The target, a TfoX N-terminal domain-containing protein from Pseudomonadota, has the sequence: MTADELAASVRADLAGVGDIREVKMFGGLGFMLNGNMIAAASRRGLLVRVGKDRQHEALAEPGAMEMRGRVMEGYIYVDPPALTGEAVGRWLRPAIAFVQTLPPKLPGQKPPRTKGKRE

The starting binder, an antibody Fv, has the sequence: VH: EVQLVQSGAEVKKPGSSVKVSCKASGGTFRDYYYSWVRQAPGQGLEWMGGITPYNGATNYAQKFQGRVTITADESTSTAYMELSSLRSEDTAVYYCARYTYKDSPFSFYIGSWGQGTLVTVSS VL: NFMLTQPHSVSESPGKTVTISCTRSSGNSKYNLFYWYQQRPGSAPTTVIYRNSNRPSGVPDRFSGSIDSSSNSASLTISGLKTEDEADYYCQSREGGSYFTVFGGGTKLTVL

Backbone model:
């Protein structure tokens, strides 16, 4: 699955979820729900925000990983080989459930950005 | 409602190969992960490897790397495990297992087991 | 690369409670999830606990699972024991984020 195919799949699965805005990021495309980052699609895979309380559970699942060399709190990557069939939708469901509990952010707020590393 | 039906028992000579089949019903075959687990007489369960039929990706336990080949045929909804260079210690019941992984990433566990296939390797 | 250690056997009387332990030899990973399987003689295994403490549909609530992260271990507890609970019980864990799977050696439960 290419980065563009992954982004299209995420977009389709987020249809009707709410105020979704796409933000071009270095190496990929970020998805914001009410100003809060919910997911990102890139050649490295699917980044999803499952929240701090579920992060350790998520990382135990096949294909789930931390970014090489660091941990973004509340986020996990799903490796492209594990993004099969309905896998994108499966991972987006807990991310939607978590992000919907967050207060909306002001327009123009963006997810944290790094220059080749996640913080 | 999920059924995993395996091929019948086999008697093999050392040095030969065996290929066990596992036909799945219920759900869309390519949406699940399938693995193979064996059990020697009087012994515990031993994981051999598995396959994601959607993309053909395989995973093998190090002990079996180079001897085991796991494949899937979507047209017949069937997974296969082939073990080569058989030895007497390969005598075991071989189980296929299907993981539930459809509706949540947090439900990845073995939801169904096949009935098992006894493979006897006798010199 | 780890091992799961279980007692070889346990026994208890009908109506009582038994606990079967499972200790993981290495990996201080916070991602160590445990799974439990029941196998009656001559039958395929069935899953009784997944992800430390969850029961598949159809598994009675007298089966429960727990973990102790400080000792890198899990427990299967069966309360209100019935003679039909007499079986072998296996714990299982994976390397975090992978399909690589390890089973414990199994515990024979006898209900006297």
């Amino acid at each position: 699955m290419t980065a563009d195919e992954l982004a299209a799949s995420v977009r389709a699965d987020l249809a009707g979820v709410g105020d979704i805005r796409e933000v071009k990021m270095f190496g990929g495309l970020g998805f914001m729900l009410n100003g809060n980052m919910i997911a990102a699609a890139s050649r490295r895979g699917l980044l999803v925000r499952v929240g701090k309380d579920r992060q350790h559970e998520a990382l135990a699942e096949p294909g789930a990983m931390e970014m090489r060399g660091r941990v973004m709190e509340g986020y996990i990557y799903v490796d492209p080989p594990a993004l099969t069939g309905e896998a994108v939708g499966r991972w987006l469901r807990p991310a939607i459930a978590f992000v919907q509990t967050l207060p909306p952010k002001l327009p123009g707020q963006k997810p944290p950005r790094t220059k080749g590393k996640r913080e | 409602e999920v059924q995993l039906v395996q091929s019948g028992a086999e008697v093999k000579k050392p040095g030969s190969s065996v290929k066990v089949s596992c036909k799945a019903s219920g759900g869309t075959f390519r949406d699940y992960y399938y693995s193979w687990v064996r059990q020697a007489p009087g012994q515990g369960l031993e994981w051999m490897g598995g396959i994601t039929p959607y993309n053909g990706a395989t995973n093998y336990a190090q002990k079996f790397q180079g001897r085991v080949t796991i494949t899937a045929d979507e047209s017949t909804s069937t997974a296969y495990m082939e073990l080569s260079s058989l030895r007497s210690e390969d005598t075991a019941v071989y189980y296929c297992a299907r993981y539930t992984y459809k509706d949540s990433p947090f439900s990845f566990y073995i939801g169904s087991w096949g009935q098992g296939t006894l493979v006897t390797v006798s010199s | 690369n780890f091992m799961l250690t279980q007692p070889h056997s346990v026994s208890e009387s009908p109506g009582k409670t038994v606990t079967i332990s499972c200790t993981r030899s290495s990996g201080n990973s916070k991602y160590n999830l445990f799974y439990w399987y029941q196998q009656r003689p001559g039958s395929a295994p069935t899953t009784v606990i997944y992800r430390n403490s969850n029961r598949p549909s159809g598994v009675p609530d007298r089966f429960s699972g727990s973990i102790d992260s400080s000792s890198n271990s899990a427990s299967l507890t069966i309360s209100g024991l019935k003679t039909e609970d007499e079986a072998d019980y296996y714990c299982q864990s994976r390397e975090g984020g992978s399909y690589f799977t390890v089973f414990g050696g199994g515990t024979k439960l006898t209900v006297l």

The site spans two parts of the target. One is a helix and the loop after it, from Arg54 to Ala64, and the other runs from Pro81 through a loop into the helix carrying Arg90, Trp91, Arg93 and Pro94. VL faces the first, CDR-H1 and CDR-H2 face the second, and CDR-H3 reaches both. Numbering is sequential along each chain. All structures and binding effects here are computed, not measured, with outcomes judged by a model's score for the interface.

The first mutant changes VL serine 98 to valine in CDR-L3, where the serine only grazes target Pro62. It scores far below the starting design, and the model cannot place it on the target with confidence. So slight a contact does not explain the loss, although the loop may need a polar side chain here.

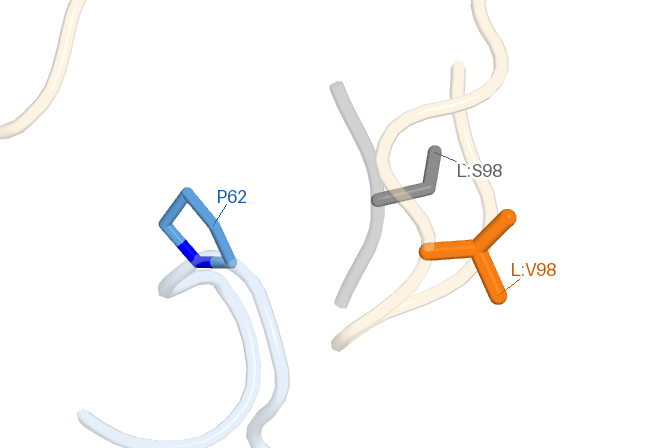
VL serine 98 to valine beside target Pro62, with the old side chain in gray, the new one in orange and the target in blue. In every panel, a dashed line is a polar contact in that particular model; the text goes by what most predictions agree on, which may be fewer bonds.

The second mutant changes VH aspartate 103 to glutamate in CDR-H3. The aspartate's backbone forms a hydrogen bond with target Arg93. The score is essentially unchanged, and the starting design is retained. Glutamate makes the same bond, as expected of a backbone contact that depends little on side-chain length.

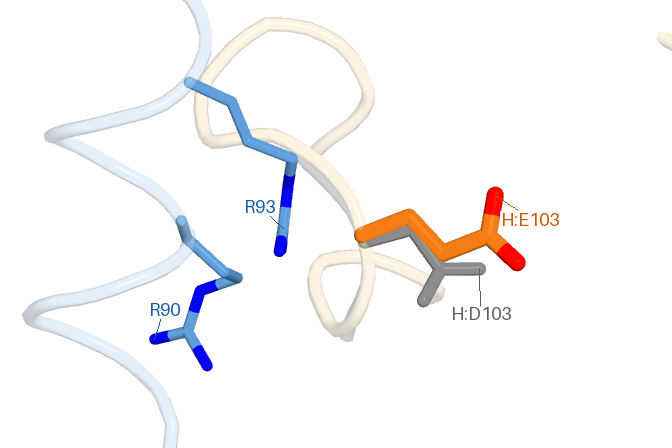
VH aspartate 103 to glutamate, with target Arg90 and Arg93.

The third mutant changes VH phenylalanine 108 to histidine, replacing a CDR-H3 ring that rests against target Pro62. It is inferior to the starting design by the score and yields no reliable binding geometry. In these surroundings, the smaller, more polar ring may not make up for the lost hydrophobic contact.

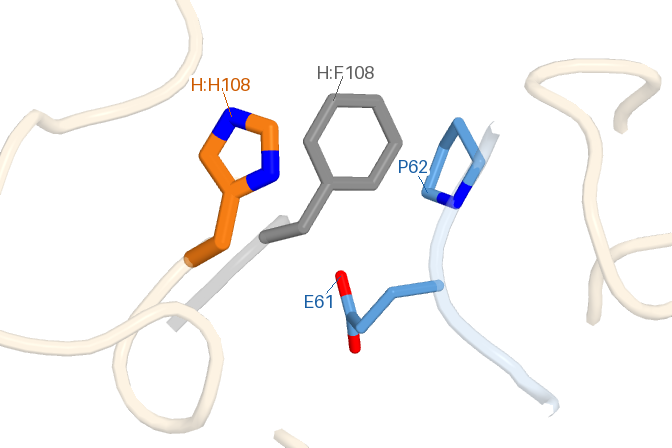
VH phenylalanine 108 to histidine, with target Glu61 and Pro62.

The fourth mutant combines VH aspartate 103 to asparagine, phenylalanine 106 to valine and phenylalanine 108 to tyrosine. VH Asp103 bonds to target Arg93 through its backbone, VH Phe106 lies against target Arg54, Glu57, Ala58 and Pro94, and VH Phe108 covers target Pro62. The combination scores below the starting design, and its position on the target is uncertain. Shrinking a ring that bridges both parts of the site is a plausible cause, but the mutations cannot be separated.

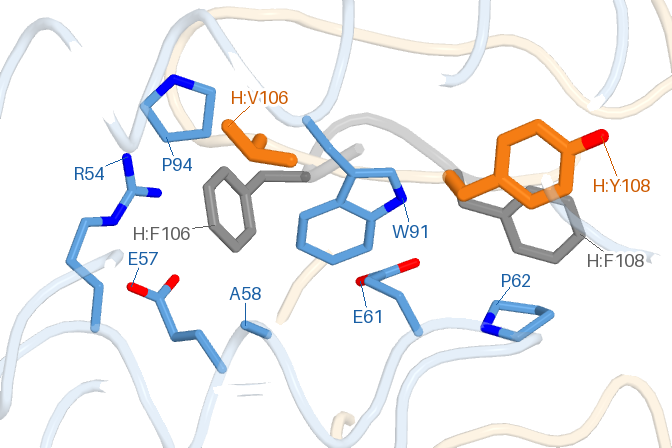
VH phenylalanine 106 to valine and phenylalanine 108 to tyrosine, overlaid on the earlier design's pose, with target Arg54, Glu57, Ala58, Glu61, Pro62, Trp91 and Pro94.

The fifth mutant pairs VH proline 105 to serine with VL glycine 97 to tyrosine. The proline sits against target Arg90, Trp91 and Pro94, while the glycine forms backbone-to-backbone hydrogen bonds with target Leu59 and Gly63. By the score, this mutant is far inferior to the starting design. No dependable complex emerges. Glycine lets backbones approach closely, so tyrosine may obstruct that pairing, and serine may also give up useful nonpolar contact.

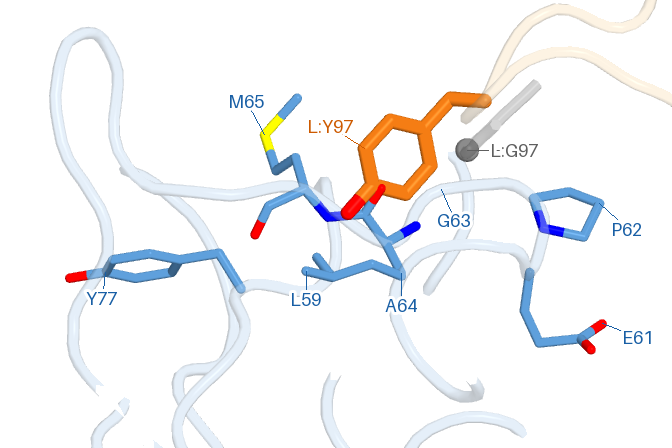
VL glycine 97 to tyrosine, overlaid on the earlier design's pose, with target residues including Leu59, Pro62 and Gly63.

The sixth mutant carries VH serine 104 to threonine, VH proline 105 to valine and VL tyrosine 31 to arginine. The serine brushes target Arg90, the proline meets target Arg90, Trp91 and Pro94, and the CDR-L1 tyrosine lies on target Leu59 and Ala60. The mutant scores above the starting design and becomes the best design so far, with all three mutations carried forward.

VH Thr104 now contacts target Pro94. VH Val105 stays against target Arg90 and Trp91 and adds a backbone-to-backbone hydrogen bond with that arginine, while VL Arg31 keeps the contact with target Leu59. Elsewhere, VL Gly97 gains a backbone bond with target Ala60, and VH Tyr101 loses its backbone bond to target Arg90. Unlike proline, valine has a backbone NH to donate, which may contribute, although no mutation can be credited individually.

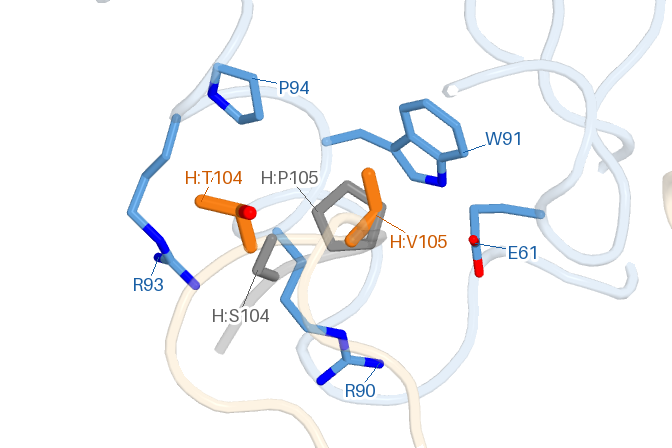
VH proline 105 to valine and serine 104 to threonine, with target Glu61, Arg90, Trp91, Arg93 and Pro94.

The seventh mutant changes VL lysine 30 to glycine and VL glycine 96 to isoleucine. The lysine has only marginal contact with target His56, as does the glycine with target Leu59 and Ala60. The pair scores far below the best design so far and cannot be placed reliably. A branched side chain next to VL Gly97 could distort the backbone pairing, or a new glycine could loosen CDR-L1.

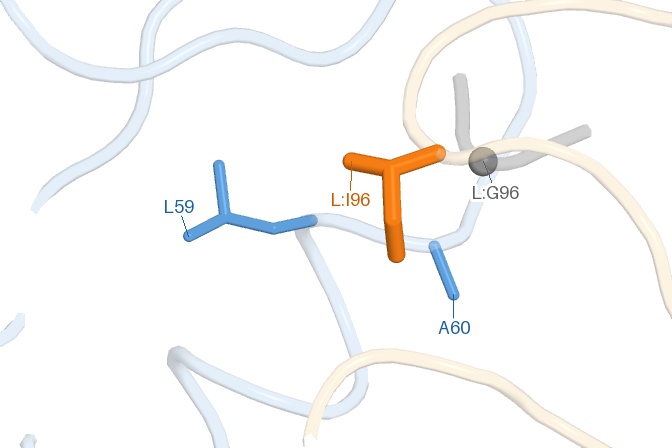
VL glycine 96 to isoleucine, with target Leu59 and Ala60.

The eighth mutant changes VH tyrosine 32 to serine, at a CDR-H1 position that makes no persistent contact with the target. It is superior by the score and becomes the best design so far. The serine makes no lasting contact either, and VL Arg51 loses its hydrogen bond to the backbone of target Glu57. The contacts do not explain the gain.

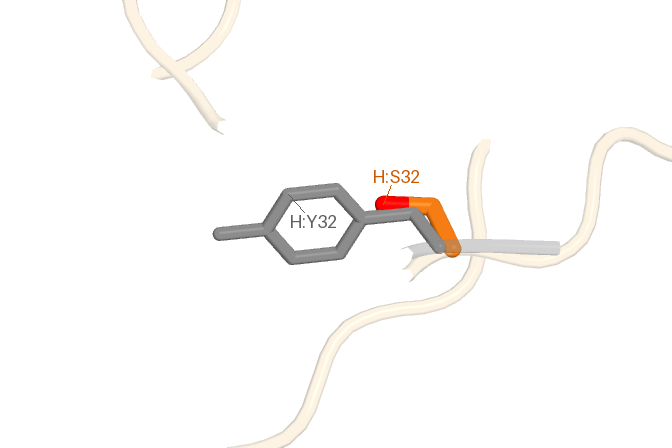
VH tyrosine 32 to serine, with no target residue near enough to be drawn.

The ninth mutant combines VH tyrosine 54 to glutamine, VL lysine 30 to asparagine and VL arginine 31 to valine. The CDR-H2 tyrosine covers target Thr84 and Gly85, the lysine skims target His56, and the arginine leans on target Leu59. This mutant scores below the best design so far.

VH Gln54 retains contact with target Thr84 and bonds to the backbone of target Gly85. VL Asn30 remains peripheral, VL Val31 meets target His56 instead of Leu59, and VH Val105 shifts its packing from target Arg90 to Glu61. The new hydrogen bond apparently does not offset the other changes, though which one costs most is unresolved.

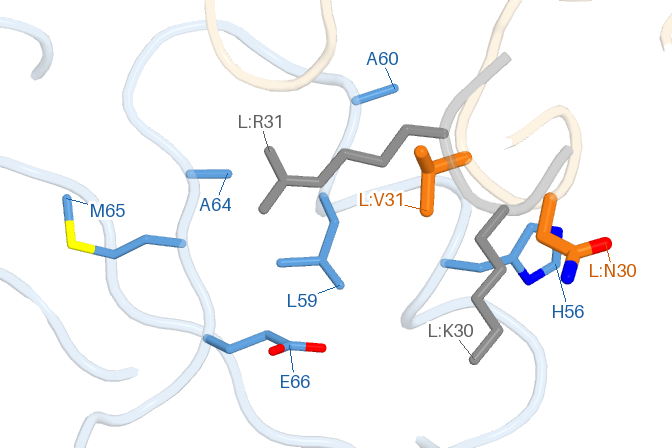
VL arginine 31 to valine and lysine 30 to asparagine, with target residues including His56, Leu59 and Ala60.

The tenth mutant carries VH aspartate 31 to methionine, VH tyrosine 54 to threonine and VL glycine 97 to lysine. The aspartate touches target Gly85 and Glu86, bonding to the latter's backbone despite their like charges. The tyrosine lies over target Thr84 and Gly85, and the glycine pairs with the backbone of target Leu59, Ala60 and Gly63. The mutant is far inferior by the score to the best design so far, and its geometry is uncertain. Any relief of charge repulsion seems to be outweighed, possibly by the loss of the glycine.

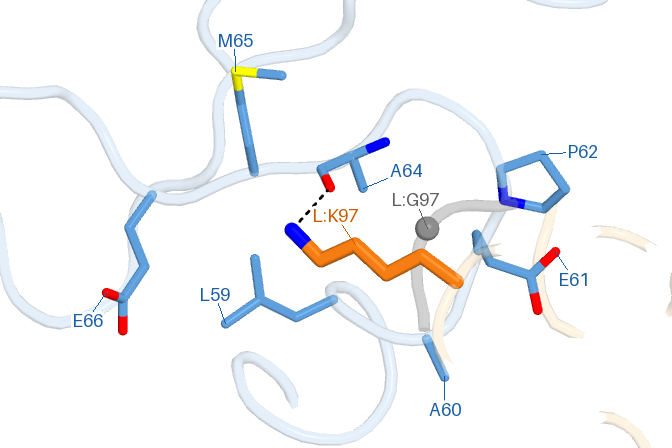
VL glycine 97 to lysine, with target residues including Leu59, Ala60, Glu61 and Pro62.

The eleventh mutant pairs VH phenylalanine 106 to serine with VL glycine 96 to tyrosine. The phenylalanine nestles among target Arg54, Glu57, Ala58 and Pro94, whereas the glycine just reaches target Leu59 and Ala60. The result scores far below the best design so far, with no convincing bound arrangement. Serine probably cannot fill the space the ring leaves, and tyrosine may crowd CDR-L3, so either could be responsible.

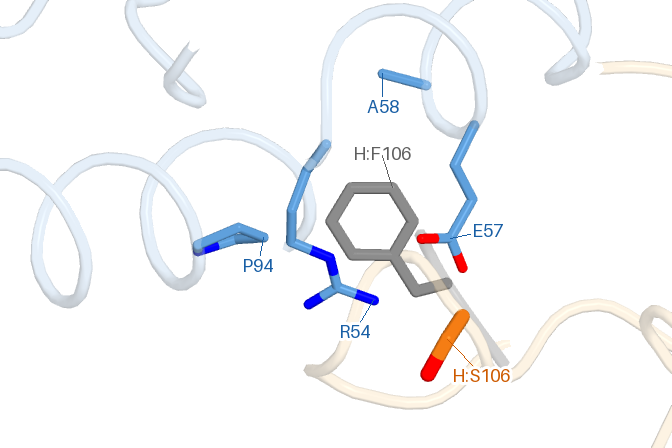
VH phenylalanine 106 to serine, overlaid on the earlier design's pose, with target Arg54, Glu57, Ala58 and Pro94.

The twelfth mutant changes VL tyrosine 99 to threonine, replacing a CDR-L3 ring that lies against target Pro62. By the score it is far inferior to the best design so far, and the model finds no trustworthy placement. Aromatic rings pack well against proline, and threonine is probably too short to supply that surface.

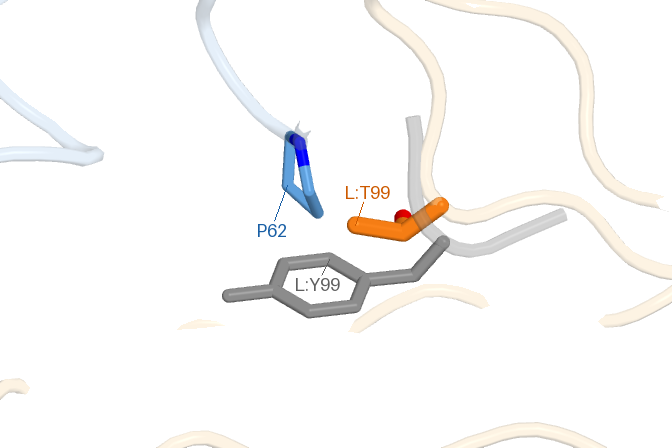
VL tyrosine 99 to threonine, overlaid on the earlier design's pose, with target Pro62.

The thirteenth mutant combines VH phenylalanine 108 to histidine with VL serine 98 to threonine. The phenylalanine rests on target Pro62, and the serine lightly touches target Glu61 and Pro62. The mutant scores far above the best design so far and replaces it. VH His108 lies against target Glu61 and Pro62 and forms a hydrogen bond with the glutamate. VL Thr98 only grazes target Ala60 and Pro62, and VL Arg51 regains its bond to the backbone of target Glu57.

Histidine offers both a flat ring and a hydrogen-bond donor, which appears to suit an acid next to a proline. Yet the same mutation alone scores below the starting design, so any benefit presumably depends on VL Thr98, the mutations already adopted, or both. Threonine resembles valine in shape but keeps a hydroxyl, consistent with a need for polarity at VL position 98.

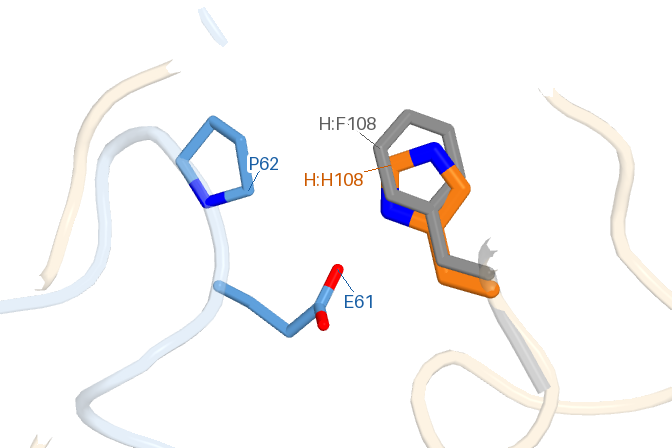
VH phenylalanine 108 to histidine, beside target Glu61 and Pro62.

The fourteenth mutant changes VH tyrosine 101 to glutamine and VL glycine 97 to valine. The tyrosine lies along target Arg90, and the glycine bonds to the backbone of target Leu59, Ala60 and Gly63. It scores far below the best design so far and gives no well-defined complex. Disrupted backbone pairing is again a likely cause, though removing the ring from the arginine may add to it.

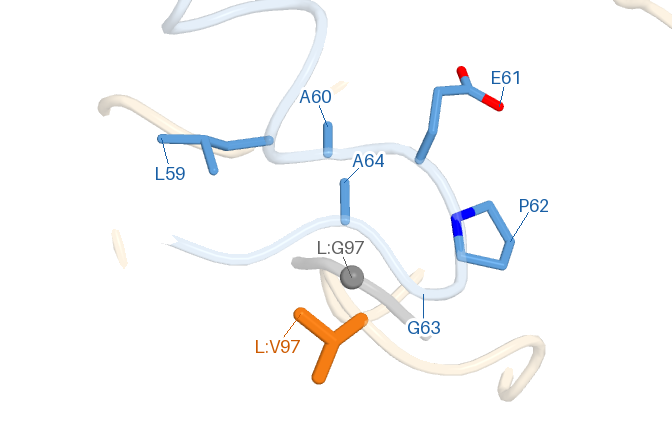
VL glycine 97 to valine, with target Leu59 through Ala64.

The fifteenth mutant changes VH histidine 108 to tyrosine. The histidine touches target Glu61 and Pro62 and bonds to the former. This mutant is far inferior by the score to the best design so far. The tyrosine scarcely contacts target Glu61 and no longer covers Pro62. VL Arg94 loses its bond to the backbone of target Ala60 while gaining contact with Pro62, VH Asp31 comes close to the like charge of target Glu86, and VH Tyr101 gains a hydrogen bond to target Arg90. The longer side chain probably cannot place its ring and donor where histidine does.

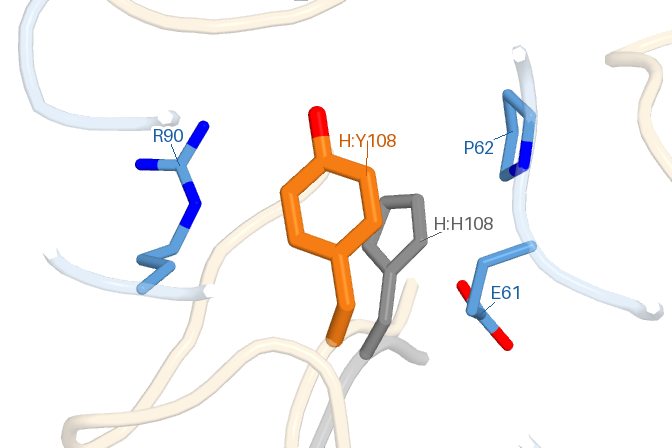
VH histidine 108 to tyrosine, with target Glu61, Pro62 and Arg90.

The best design overall is the thirteenth mutant, which scores far above the start and has a confidently predicted interface. It differs from the start by VH Ser32, Thr104, Val105 and His108, and VL Arg31 and Thr98.

Its sequence is: VH: EVQLVQSGAEVKKPGSSVKVSCKASGGTFRDSYYSWVRQAPGQGLEWMGGITPYNGATNYAQKFQGRVTITADESTSTAYMELSSLRSEDTAVYYCARYTYKDTVFSHYIGSWGQGTLVTVSS VL: NFMLTQPHSVSESPGKTVTISCTRSSGNSKRNLFYWYQQRPGSAPTTVIYRNSNRPSGVPDRFSGSIDSSSNSASLTISGLKTEDEADYYCQSREGGTYFTVFGGGTKLTVL

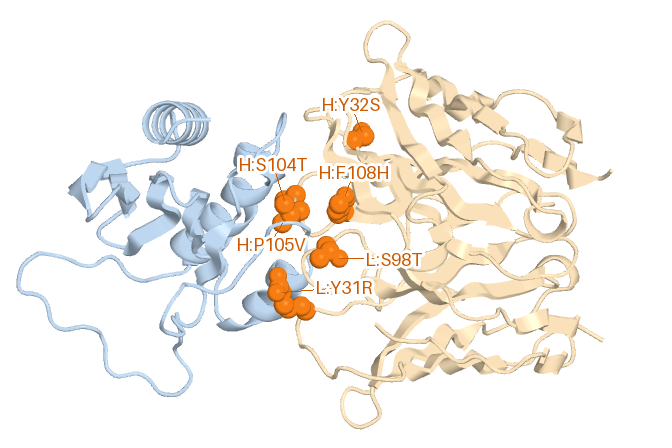
The whole final complex, with the target in pale blue, the binder in pale orange and the side chains that differ from the start as orange spheres.

The predictions favor a binder that fits closely around target Leu59 to Gly63. VL Gly97 pairs with that backbone, flanked by glycine at VL position 96 and a small hydroxyl-bearing residue at 98, while VL Tyr99 supplies an aromatic ring for target Pro62. VL Arg51 and Arg94 form salt bridges with target Glu61, and the former also pairs with target Glu57. Histidine is favored at VH position 108, but only in the company of other mutations.

Across the rest of the site, the favored design keeps a large aromatic residue at VH position 106, between target Ala58 and Pro94. Compact branched residues at VH 104 and 105 meet the target helix from Arg90 to Pro94, aspartates at VH 31 and 103 pair with its arginines, and tyrosines at VH 54 and 101 cover target Thr84 and Arg90, respectively. Serine is preferred to tyrosine at VH 32 for reasons the contacts do not reveal.

Single mutations argue most directly against valine at VL 98, threonine at VL 99 and tyrosine at VH 108. The predictions also disfavor adding bulk at VL 96 or 97 and shrinking VH Phe106, although that evidence comes only from combined mutations.